# Designing a minibinder against ribosomal protein uS10

The target is small ribosomal subunit protein uS10 from the Parcubacteria group.

Target sequence: MAKETKSQKKKQDEKSKSDYTPRIRIKIKSYDYRVIDETLKEIISAVSRSGAKVVGPIFLPTVKRKYTVLRSSFVHKNSQDQFEKRIHNRLVDIMDFNHQTLEILRSLNLPAGVDVEIKM

Starting minibinder: DEEEEDEEILEEMKKKNPKEVMRRLARMNLRYSKRLGEYPNDLKNFEDIMRIVAEEYLGEIDEDDEELLEELVEVGLDFLEEWLAEQ

All structures and binding effects described here are computer predictions, not measurements.

## Helices and loops of the binder

The first mutant combines I9D, in helix 1 of the binder, with E38F, in the loop after helix 2. Neither original residue has a lasting contact with the target. The pair ranks higher than the starting design and becomes the reference, the design on which further swaps are made and against which they are judged.

D9 remains out of contact, while F38 lies against the target's K41, I44 and P57. The binder also shifts, and hydrogen bonding to target T62 passes from its E4 and E5 to its E7. An aromatic ring suits a patch made of isoleucine, proline and a lysine's hydrocarbon stem, so F38 is the likelier source of the gain, though neither swap is tested alone.

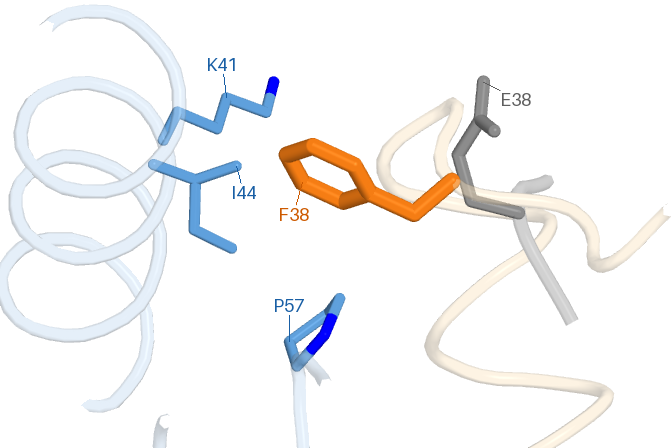
E38F beside target K41, I44 and P57, with the old side chain in gray, the new one in orange and target residues in blue. Each close-up shows one of several predicted models, with close polar atoms joined by dashes; the description keeps to bonds found in a majority of the models.

E66P replaces a glutamate in binder helix 4 that makes no regular contact with the target. Predicted binding is unchanged, and the reference stays. The proline makes no regular contact either, and a hydrogen bond from binder N45 to the backbone of target V54 disappears at no evident cost. Proline often disrupts helices, but this position seems to matter little to the interface.

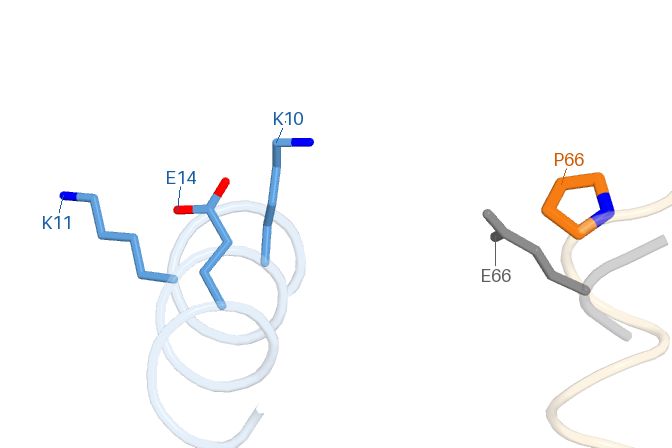
E66P, shown with target K10, K11 and E14.

L25A shortens a leucine in binder helix 2 that rests against target P61. The modelled interface deteriorates sharply, and the swap is dropped. Alanine still reaches P61, but binder E7 loses its hydrogen bonds to target T62, and binder N45 its bond to target V54. A methyl group fills far less space than leucine, which probably supports both the contact with the proline ring and the arrangement of the surrounding helices.

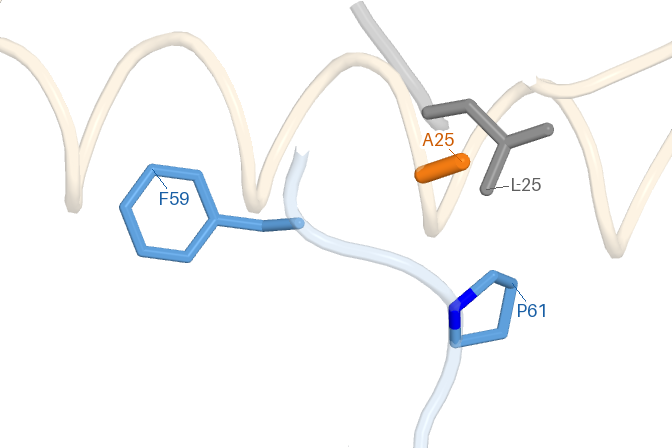
L25A with target F59 and P61.

## Around target residues 54 to 61

S33V and N45W are made together. In the binder, S33 of helix 2 only grazes target P57 and F59, and N45 of helix 3 hydrogen-bonds to the backbone of target V54. This mutant ranks lower and is not kept.

V33 now meets P57, and W45 retains the backbone bond while covering target G56. The binder shifts, however: its Y32 gains contacts with target D37 and P57, while its M28, L36 and F38 lose hold of target L60, F59 and K41, respectively. The added bulk may push the binder out of a better fit, but the two swaps cannot be separated.

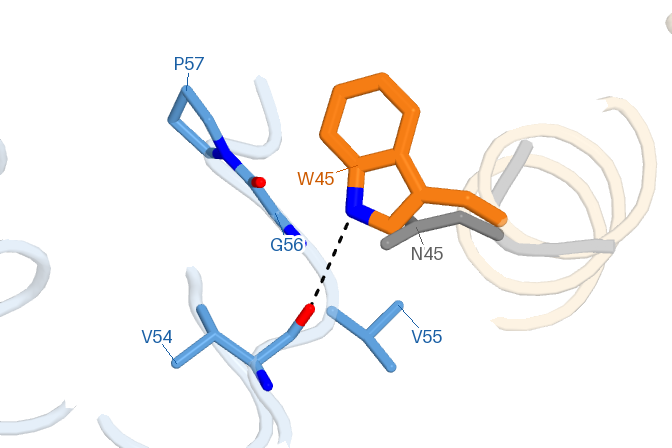
N45W alongside target V54, V55, G56 and P57.

Another double mutant pairs M28L with L69I. Binder M28, in helix 2, stretches across target F59, L60 and P61, whereas L69, in helix 4, is away from the interface. The combination is predicted to be tolerated, leaving the reference as it is.

L28 touches only F59, and I69 stays clear of the target. Binder E7 gives up its hydrogen bonds to target T62 but meets V63, and binder D6 forms a salt bridge with target K64. Gains and losses may balance, with leucine preserving the nonpolar contact at F59.

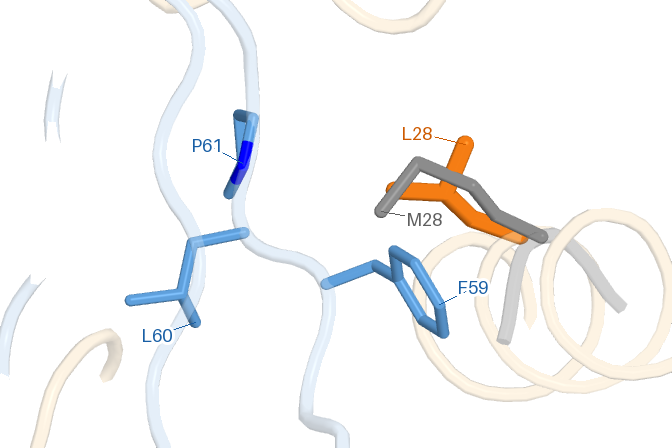
M28L with target F59, L60 and P61.

Y32L changes a tyrosine in binder helix 2 that lies against target F59. The predicted effect is positive, and this mutant takes over as the reference, carrying I9D and E38F with it.

Leucine keeps the F59 contact, and the visible changes occur near the binder's N-terminus. D1 gains contact with target Y33 and a backbone hydrogen bond to target R86, and E4 settles against target T62. Meanwhile, E4 loses its salt bridge to R86 and E7 its hydrogen bonds to T62. A smaller aliphatic side chain may seat helix 2 more comfortably on F59, although the local contacts do not explain the gain.

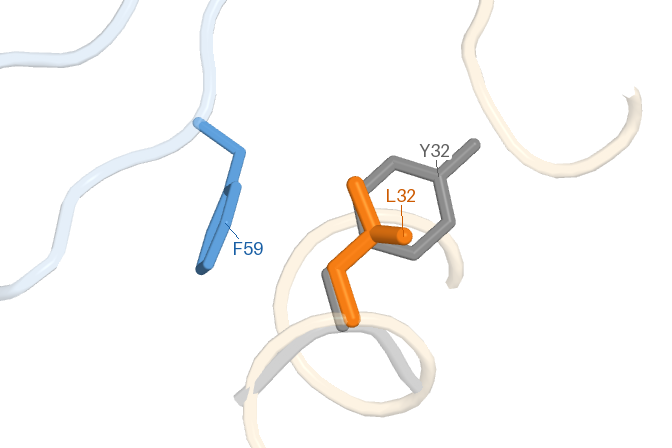
Y32L next to target F59.

## Helix 3 and the target's strands

E56V removes a glutamate in binder helix 3 that forms salt bridges with target R25 and K27 and leans on target L91. The modelled interface is neither better nor worse, and E56 stays.

Valine only brushes the target's R25, L60 and L91. Elsewhere, binder D48 gains a salt bridge to target K53, and binder D48 and I52 both meet target V55, though I52 leaves L91. These contacts may compensate, or the original bridges may be worth little because water competes for the charged groups.

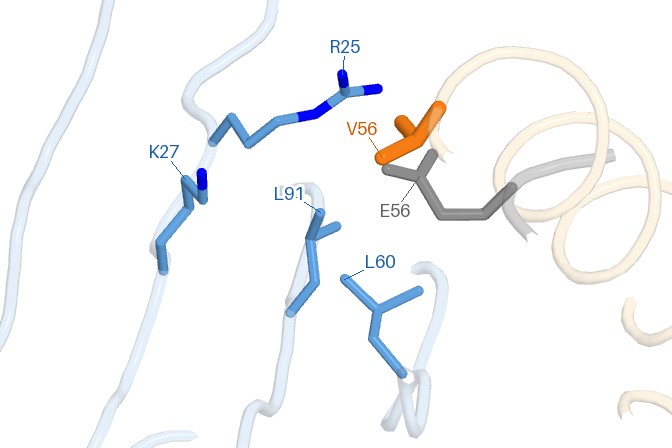
E56V among target R25, K27, L60 and L91.

## The face of helix 2

L36I alters a binder leucine that touches target D37, K41 and F59. Predicted binding is essentially the same, so the swap is not adopted. Isoleucine keeps these partners and adds target P57, and binder D48 and I52 reach target V55. Binder R35, though, comes close to the similarly charged target R90. Either branched hydrocarbon appears to fill the site, and the additional contacts bring no net benefit.

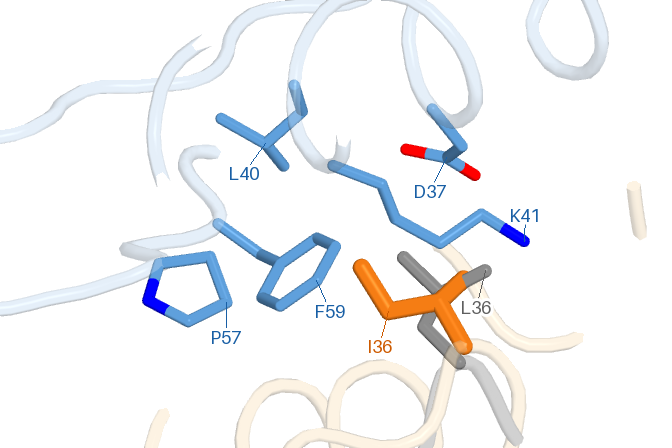
L36I with target D37, L40, K41, P57 and F59.

With L32I, the binder's leucine against target F59 is exchanged for its isomer. The mutant ranks level with the reference, which keeps L32. Isoleucine also sits on F59, while the backbone of binder E5 bonds to target T62 and binder I52 meets target V55. The position of the branch seems unimportant at this size.

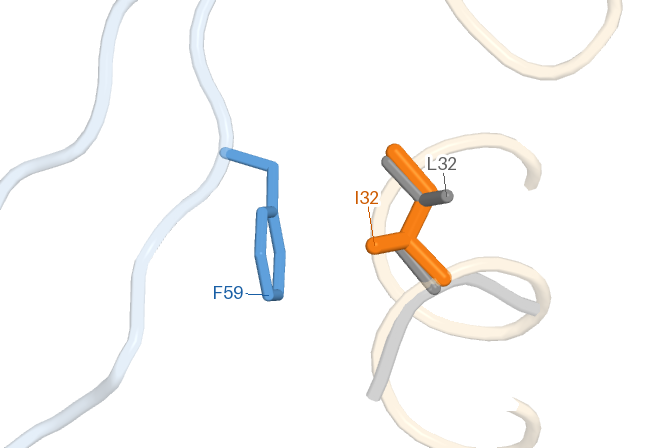
L32I beside target F59.

S33F puts an aromatic ring in place of the binder serine that skims target P57 and F59. The swap is predicted to be damaging and is discarded.

F33 lies over target G56 and P57, binder L32 also reaches P57, and binder E7 regains its hydrogen bonds to target T62. However, binder D1 lets go of target Y33 and R86, and binder E4 comes away from T62. Both mutants that enlarge position 33 rank lower, suggesting that there is little room here, although only this one isolates the position.

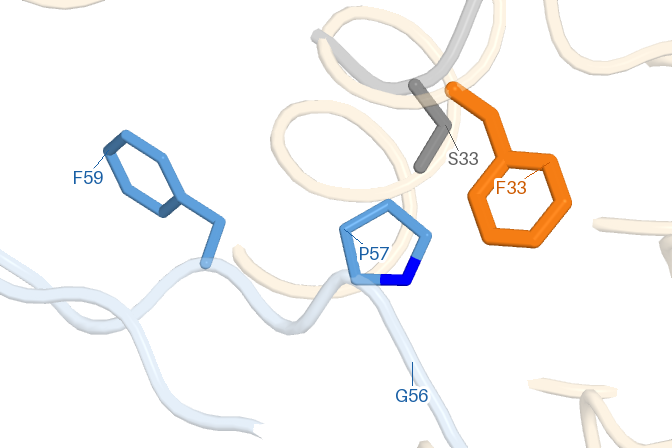
S33F with target G56, P57 and F59.

M28R introduces a positive charge where the binder's methionine contacts target F59 and L60. Predicted binding is reduced, and the reference retains M28.

Arginine still touches F59 and hydrogen-bonds to the backbone of F59 and L60, but it also approaches target R90. The binder's D1 and E4 lose their backbone bonds to target R86, and E4 its bond to target H88. Charge repulsion is a plausible cause, consistent with uncharged leucine being tolerated here in the earlier double mutant.

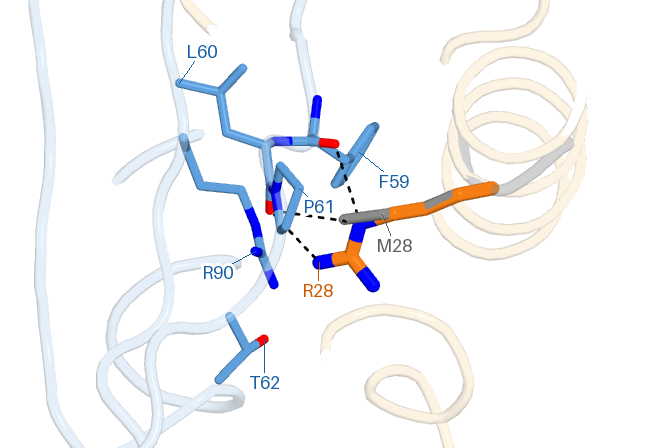
M28R with target F59, L60, P61, T62 and R90, the old binder overlaid on the new pose.

L32M exchanges the binder's branched contact with target F59 for a flexible, unbranched side chain. The predicted effect is neutral, and leucine remains. Methionine maintains the F59 contact, while binder D6 loses its contact and salt bridge with target K64. Leucine, isoleucine and methionine behave alike, which points to a preference for a medium-sized nonpolar group over the larger tyrosine.

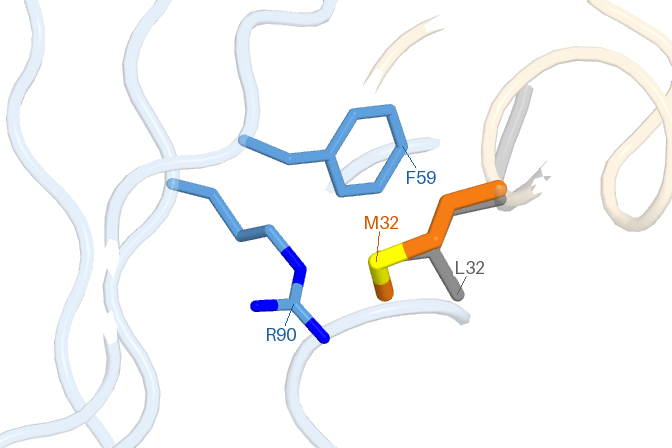
L32M near target F59 and R90.

## The acidic N-terminus and other edges of the interface

E7Q neutralizes a glutamate in binder helix 1 whose backbone hydrogen-bonds to the backbone of target T62. The mutant ranks below the reference and is set aside.

Glutamine lies against target P61 and T62 and hydrogen-bonds to T62, including its backbone. The binder's N-terminal loop rearranges: E3 engages target H88 and R90, and E4 leans on target R86, but D1 and E4 lose their backbone bonds to R86, and E4 leaves T62. Better local contacts may therefore come at the expense of the neighboring loop's fit.

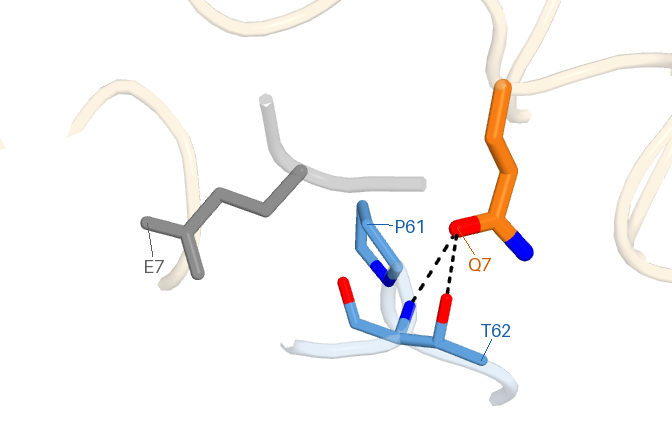
E7Q with target P61 and T62, the old binder overlaid on the new pose.

E4M is tested together with I52L. Binder E4 touches target T62 and H88, hydrogen-bonds to H88, bonds through its backbone to R86 and forms a salt bridge with R90. Binder I52, in helix 3, contacts target I58, L91 and D93. The modelled interface deteriorates, so neither swap is carried forward.

M4 keeps only the T62 contact, whereas L52 retains all of isoleucine's partners. Binder D48 gains a salt bridge to target K53, and binder V53 meets target I58. Losing the glutamate's polar network is the likelier explanation, but a cost from I52L cannot be excluded.

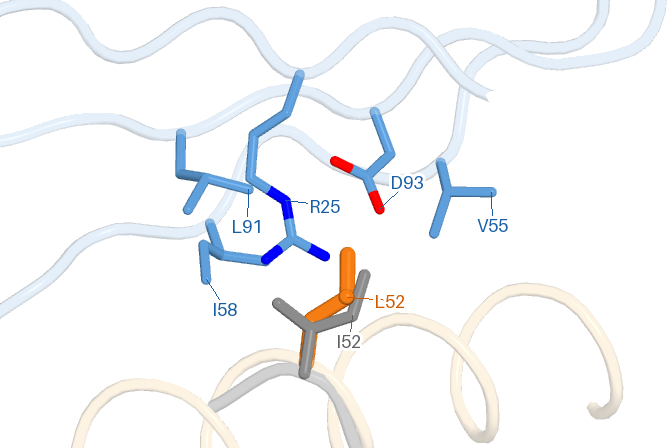
I52L among target R25, V55, I58, L91 and D93.

D1M replaces the binder's N-terminal aspartate, which rests against target Y33 and bonds through its backbone to target R86. The swap is predicted to be tolerated, and the reference is unaltered. Methionine preserves the Y33 contact without the R86 bond. That bond alone thus seems dispensable, even though several lower-ranking mutants lose it.

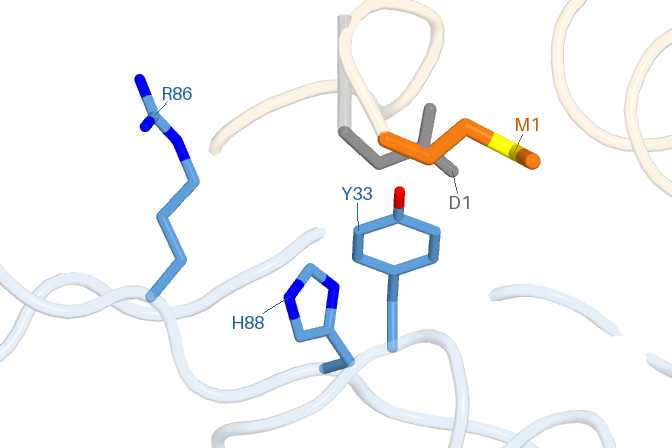
D1M with target Y33, R86 and H88.

R35I and F38Y change a binder arginine that only grazes target Y33 and D37, and the phenylalanine lying against target K41, I44 and P57. Predicted binding is unchanged, and the pair is not retained. I35 has no lasting target contact, Y38 covers the same patch as phenylalanine, and binder I52 meets target V55. The ring appears to be the useful feature at position 38, with no evident benefit from a hydroxyl.

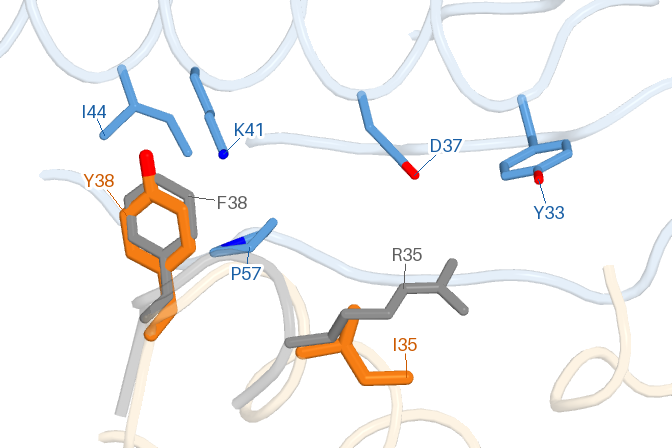
F38Y and R35I with target Y33, D37, K41, I44 and P57.

## What the target wants from a binder

The best design carries I9D, Y32L and E38F. It ranks far higher than the start, and its interface is predicted with confidence.

Its sequence is: DEEEEDEEDLEEMKKKNPKEVMRRLARMNLRLSKRLGFYPNDLKNFEDIMRIVAEEYLGEIDEDDEELLEELVEVGLDFLEEWLAEQ

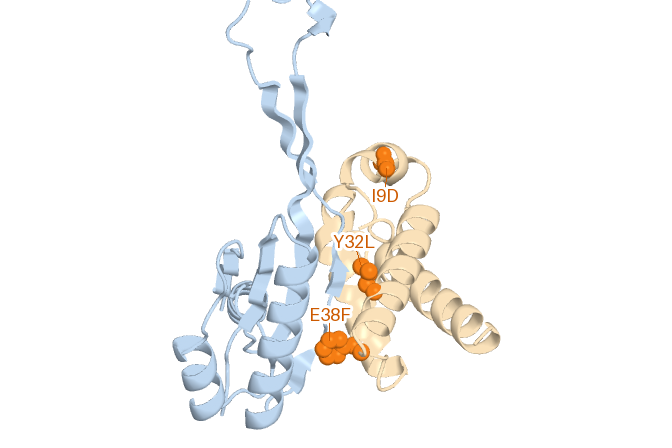
The whole final complex, with the target pale blue, the binder pale orange and side chains that differ from the start as orange spheres.

The predictions favor nonpolar coverage of the target from P57 to P61. On the binder, that means leucine at 25 against P61, and medium-sized hydrophobic side chains at 28, 32 and 36 around F59. An aromatic ring at 38 suits the target's K41, I44 and P57. Binder N29 bonds to the F59 backbone, L10 and Y57 flank P61, and I49 and I52 cover I58, though none of these is varied alone.

At the polar edge, the models favor keeping the binder's E7 and probably E4, near target T62, R86, H88 and R90. The side chains at binder positions 1 and 56 matter less. The predictions argue against shrinking L25 to alanine, returning to tyrosine at 32, adding bulk at 33 or placing a positive charge at 28 near target R90. Extra contacts at one position often fail to help when they loosen the fit elsewhere.